Mutating a nanobody against hydroxymyristoyl-ACP dehydratase

The target is hydroxymyristoyl-ACP dehydratase from Pseudomonadota: MLMTRGALTDLIPHAGTMCLLDGVLSWDRNRIRCIARSHRDPDNPLRHAGRLAALCGVEYASQAMAVHGGLTGGGTRPAAGYLASLRDLACRVERLDDLVDDLIIEAENLTGEGSRVIYAFSVTAAGRELLNGRAAVVIDAGIADLGAA

The starting nanobody, numbered sequentially along its chain, is: QVQLQESGGGLVQPGGSLRLSCAASGRTEIVLVMGWFRQAPGKGREFVASIRVFDGGTDYTDSVKGRFTISRDNAKNTMYLQMNNLKPEDTATYYCARRLLLLGVGPRGLYVHWGQGTQVTVSS

Co-folded model of the target and the binder:
Amino acid sequence: MLMTRGALTDLIPHAGTMCLLDGVLSWDRNRIRCIARSHRDPDNPLRHAGRLAALCGVEYASQAMAVHGGLTGGGTRPAAGYLASLRDLACRVERLDDLVDDLIIEAENLTGEGSRVIYAFSVTAAGRELLNGRAAVVIDAGIADLGAA
Amino acid sequence: QVQLQESGGGLVQPGGSLRLSCAASGRTEIVLVMGWFRQAPGKGREFVASIRVFDGGTDYTDSVKGRFTISRDNAKNTMYLQMNNLKPEDTATYYCARRLLLLGVGPRGLYVHWGQGTQVTVSS
Repeated sequence: MLMTRGALTDLIPHAGTMCLLDGVLSWDRNRIRCIARSHRDPDNPLRHAGRLAALCGVEYASQAMAVHGGLTGGGTRPAAGYLASLRDLACRVERLDDLVDDLIIEAENLTGEGSRVIYAFSVTAAGRELLNGRAAVVIDAGIADLGAA
Repeated sequence: QVQLQESGGGLVQPGGSLRLSCAASGRTEIVLVMGWFRQAPGKGREFVASIRVFDGGTDYTDSVKGRFTISRDNAKNTMYLQMNNLKPEDTATYYCARRLLLLGVGPRGLYVHWGQGTQVTVSS
């Protein structure tokens, strides 16, 4: 475990139960692997009617991408960003809350120029892919103009 | 690109009802949340209601709870806002919007697609 949850709150704006990740297992310039146990937490803010839908795995991936951006940016708190698009999404289960194994979240930067970054991501448990896809993330893009977007 | 079109606005007396619709067309991107915002003259745009696309979870601003109901027709990719017991303070331009993430940073998360707006006027 390279980083624990406490250290993650210095790199992403999500606090308390809104921080879905529990740690970083490994990272380099292009990749990150994170671990999460919060899918089993009944207080997980993404739950609806007691269930954590599998598509909520996109939120886990988005936080892993944000952590990766912070780490590759020299350890400073990353600028606010948003997910601009989501492509090639494959989801192989209906829910995450009934999985006993930890979630492994992987993200790989496929292109990384300027304020727009493309990641491939996956969420797995016990070696099985639960969800994977590609995301475009816009970083530091004038978040104050959200109503104009 | 996605285009959002609101409809169903109009003039109604206090206590009346309207149903707003939001239809999405164009290239369909996956989104996790759809919502309604409103803007009264001289005021900022404020959150009204949202619905989670895949499990139907809803959220409402306090002033509309019990009076407004957000819903979605999965087959038609259409979102609705049923507005009952309307009051003059509900008068505003209503906008539909969509976002990719459930846990946004900042006010009510990042909404990336917006409609053109439909006028609702509640007047005696």

All structures and binding effects described here are predicted by computation, and none has been measured.

1. What does L110P in CDR3 do to the starting design? Computed binding stays about level, and the template is unchanged. Leu110 rests against the target's Tyr82, Ile143 and Leu146, whereas proline only grazes Leu146 and the nanobody shifts. Those leucine contacts appear dispensable, though new CDR1 and CDR2 contacts may compensate.

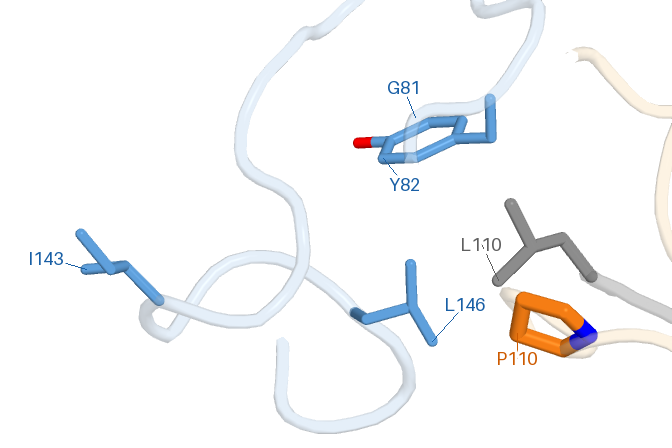
L110P is shown near target Tyr82, Ile143 and Leu146, with the old side chain gray, the new one orange and target residues blue. Here and below, any dashes link polar atoms that lie close in one sampled model; only those that persist from model to model count as bonds in the text.

2. How does P107N, also in CDR3, fare? Computed binding goes up, making this design the template. Pro107 has no steady contact, while asparagine hydrogen-bonds to the backbone of target Ala148. That bond may contribute, but the pose also shifts, breaking the salt bridge between binder Glu29 and target Arg87.

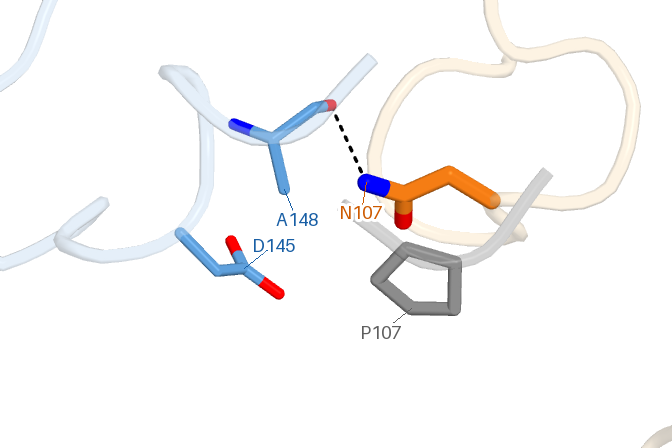
P107N is shown with target Asp145 and Ala148.

3. What follows from L32Q in CDR1? The design is predicted to bind much more weakly and is set aside. Leu32 lies against the target's Val58, and with glutamine no reliable pose emerges. A polar amide probably suits this hydrophobic spot poorly.

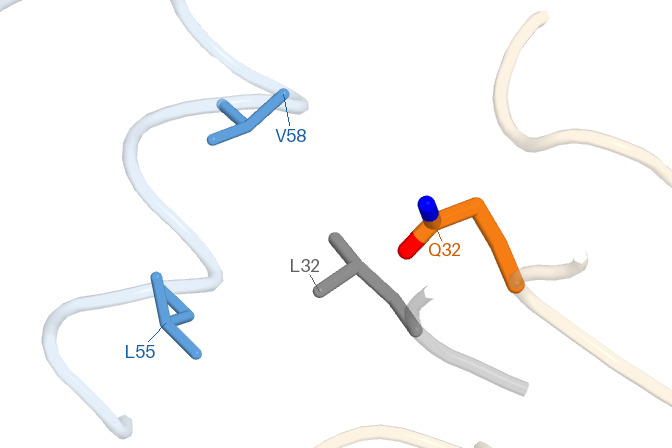
L32Q is shown with target Leu55 and Val58.

4. How does R52I in CDR2 compare with the template? It scores far below and is dropped. Arg52 hydrogen-bonds to the backbone of target Leu46, which an isoleucine side chain cannot do. Losing that bond may be why the mutant has no convincing placement.

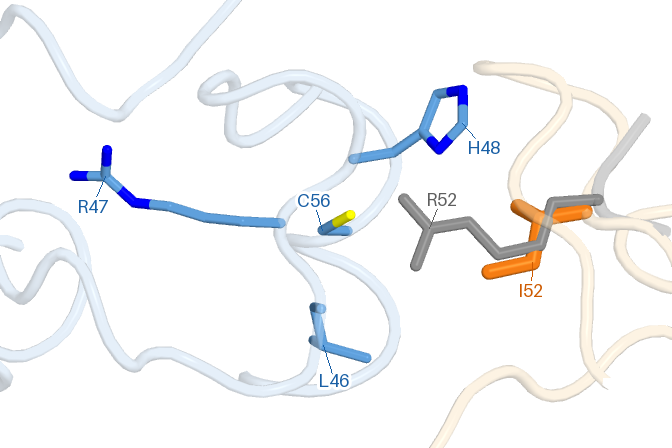
R52I, overlaid on the template's pose, is shown with target Leu46, Arg47, His48 and Cys56.

5. What happens when CDR3 takes L101R, L103T and N107P together? Computed binding goes down, so the template stays. Arg101 forms a salt bridge with target Glu59 but loses the leucine's contact with Leu83. Thr103 hydrogen-bonds to the target's His14 and Glu59 while giving up Pro45 and Leu46, and Pro107 forfeits the bond to Ala148. The new polar interactions seem not to repay these losses, though no single mutation can be blamed.

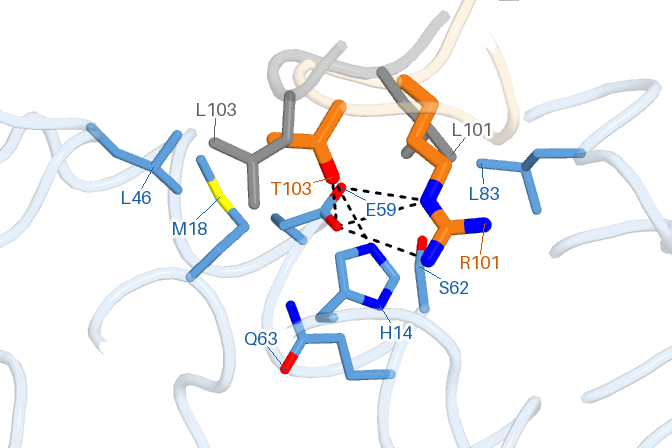
L103T and L101R are shown with target His14, Met18, Leu46, Glu59 and Leu83.

6. What is the effect of F54W in CDR2 with L102F and L103Y in CDR3? The combination is predicted to be very damaging and is discarded. Of Phe54's target partners, Ala53, Leu55 and Cys56, tryptophan keeps only Leu55. Phe102 loses target Leu46, and Tyr103 loses Pro45, Leu46 and the backbone hydrogen bond to Glu59. Together, the larger rings probably fit this surface less well.

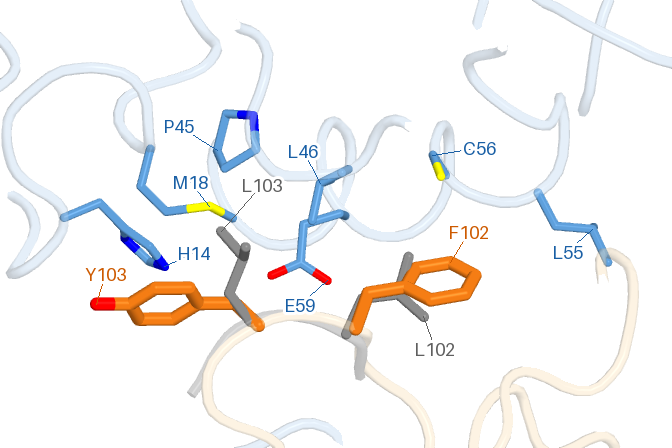
L103Y and L102F are shown with target Met18, Pro45, Leu46, Cys56 and Glu59.

7. Where does D55G in CDR2 leave the design? Computed binding falls sharply, and the template stands. Asp55 leans on target His48 and makes a backbone hydrogen bond to it, whereas the glycine design has no dependable pose. Removing the side chain may both sacrifice packing and loosen the loop.

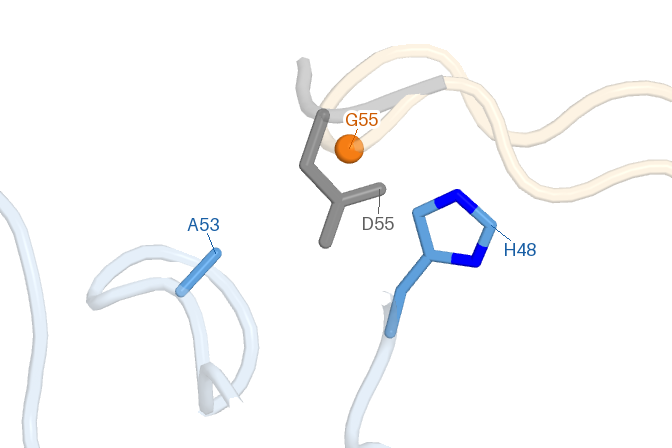
D55G is shown with target His48 and Ala53.

8. What do L100V, G106R and G109E do in CDR3? They are predicted to be advantageous and all enter the template. Val100 keeps the leucine's contacts with target Leu83, Ser85 and Leu86, losing Ala84. Neither glycine has a steady partner; Arg106 also has none, and Glu109 just brushes target Ile143 and Ala144. Binder Leu32 and Val112 now reach target Leu86 and Tyr82, respectively, which may help, but the credit cannot be divided.

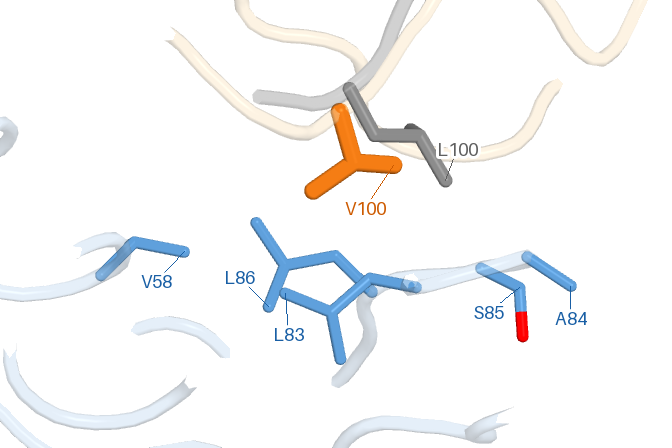
L100V is shown with target Leu83, Ala84, Ser85 and Leu86.

9. How does the template respond to D55Y? This design is predicted to bind more weakly and is not kept. Tyrosine settles against target Ala53, abandoning both the packing and the backbone bond to His48. As with glycine, the result suggests that aspartate helps hold CDR2 against that histidine.

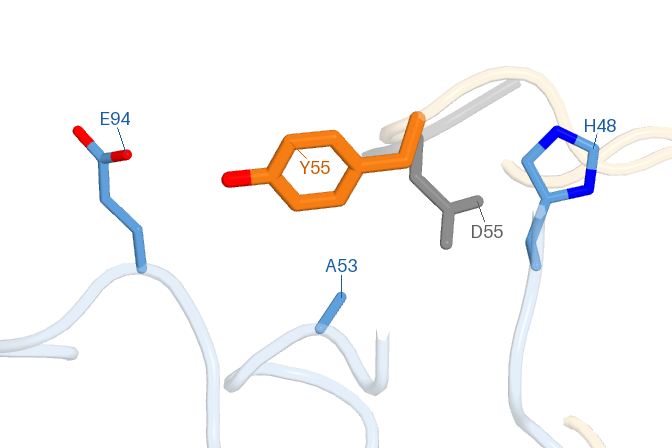
D55Y is shown with target His48, Ala53 and Glu94.

10. What comes of R108E with L110Y in CDR3? The pair is expected to help, and both are carried forward. Position 110 exchanges leucine's contact with target Leu146 for tyrosine's with Tyr82, plausibly a favorable meeting of aromatic rings. Position 108 has no steady partner before or after, but its charge reversal could still matter.

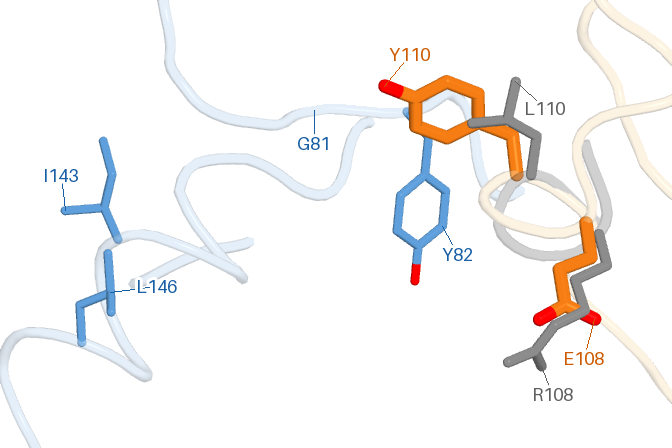
L110Y and R108E are shown with target Tyr82, Ile143 and Leu146.

11. How do F54L and L102Y perform together? The design scores far below the template, which is retained. Leu54 holds target Leu55 but loses Ala53 and Cys56. Tyr102 keeps the target's Leu46, Cys56 and backbone bond to Glu59, yet no longer packs against Glu59. Either mutation could be responsible, as both reduce their residue's contacts.

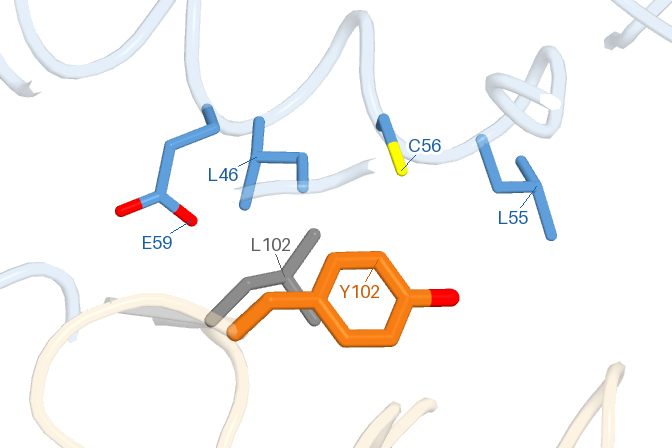
L102Y is shown with target Leu46, Leu55, Cys56 and Glu59.

12. What is the result of G56K in CDR2 with V100A in CDR3? They are expected to hurt badly, and neither is adopted. Lys56, like the glycine, only skims target His48. Ala100 keeps target Leu83 and Leu86 but loses Ser85. Such modest contact changes do not explain so large a drop.

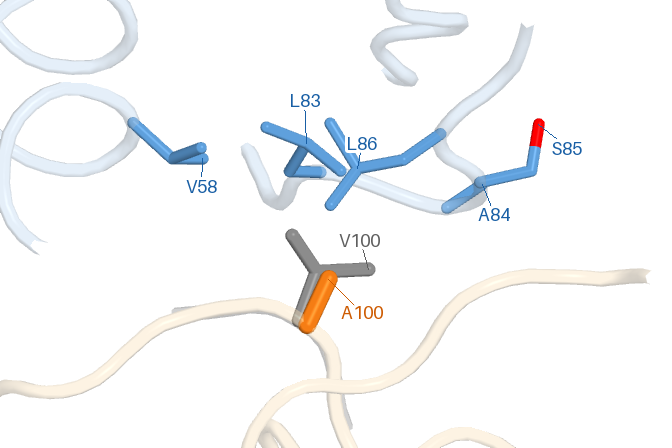
V100A is shown with target Leu83, Ser85 and Leu86.

13. What about F54H and D55S, side by side in CDR2? Computed binding drops steeply, leaving the template in place. Phe54 covers target Ala53, Leu55 and Cys56, and Asp55 holds His48, but the mutant finds no trustworthy pose. A more polar ring and a shorter neighbor may weaken both footholds at once.

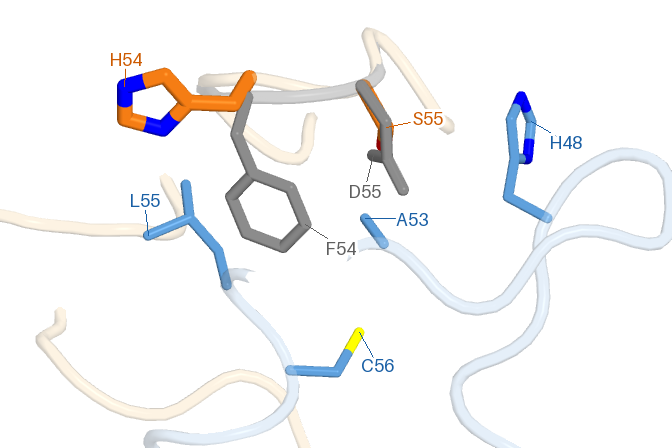
F54H and D55S are shown with target His48, Ala53, Leu55 and Cys56.

14. How does a design combining L32Y, D55G and L102W fare? It is predicted to bind far more weakly and is dropped. In the template, Leu32 touches target Val58 and Leu86, Asp55 holds His48, and Leu102 meets Leu46, Cys56 and Glu59. The mutant cannot be placed with confidence. D55G does this alone in an earlier template, so little can be concluded about the rings.

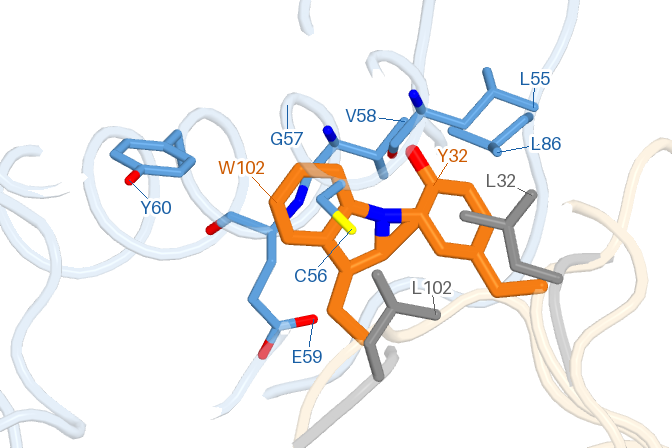
L102W and L32Y, overlaid on the template's pose, are shown with target Cys56, Val58, Glu59 and Leu86.

15. What does G57A in CDR2 do alongside V100A? Computed binding goes down, and the template is unchanged. Ala57 packs against target His48, which the glycine only grazes, while Ala100 again loses target Ser85. Both designs containing V100A score lower, suggesting that alanine is too small, although it is never tested alone.

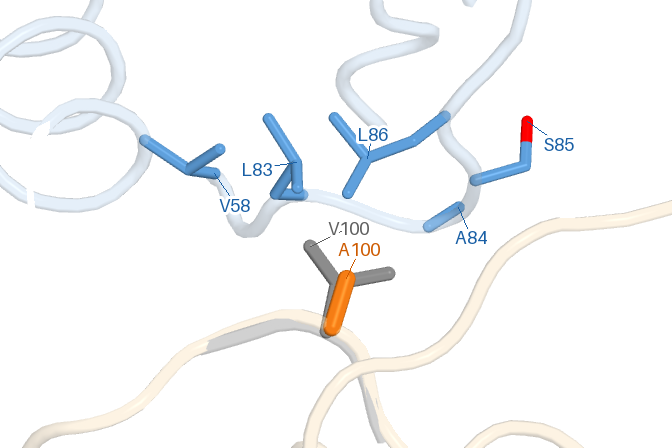
V100A is shown with target Val58, Leu83, Ser85 and Leu86.

Design 10 is the best overall, carrying L100V, G106R, P107N, R108E, G109E and L110Y. It has a confidently modelled interface and is predicted to bind much more tightly than the starting nanobody.

Its sequence is: QVQLQESGGGLVQPGGSLRLSCAASGRTEIVLVMGWFRQAPGKGREFVASIRVFDGGTDYTDSVKGRFTISRDNAKNTMYLQMNNLKPEDTATYYCARRVLLLGVRNEEYYVHWGQGTQVTVSS

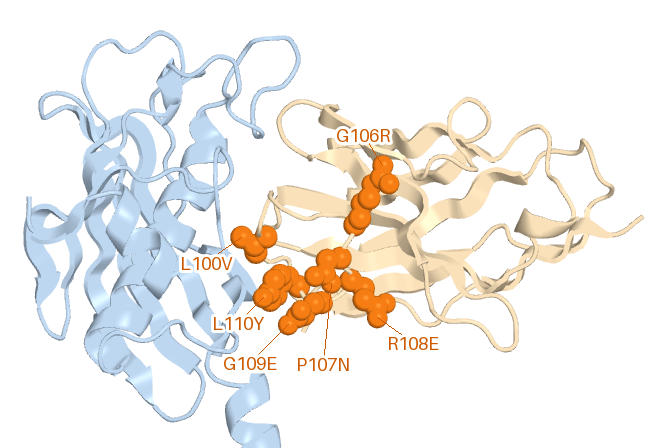
The whole final complex is shown with the target pale blue, the binder pale orange and side chains that differ from the start as orange spheres.

For this target, the predictions favor a largely hydrophobic interface secured by hydrogen bonds involving the backbone. In CDR1, Ile30 and Leu32 cover target Val58, Leu86 and Leu89. In CDR2, they favor arginine at 52 to bond with target Leu46, phenylalanine at 54 to span Ala53, Leu55 and Cys56, and aspartate at 55 beside His48.

In CDR3, Val100 and Leu101 supply aliphatic packing along the target strand from Tyr82 to Leu86, while Leu102 and Leu103 lie against target Leu46 and make backbone bonds to Glu59. Tyr110 and Val112 meet target Tyr82. Positions 106 to 110 offer the most room for change and accept polar or charged residues, though 106 to 109 make no firm contacts in the final model.

The predictions argue against glutamine at 32, isoleucine at 52, and glycine or tyrosine at 55. With less certainty, because these mutations come only in combinations, they also disfavor replacing Phe54, shrinking position 100 to alanine, putting polar residues at 101 and 103, and placing aromatic rings at 102 or 103.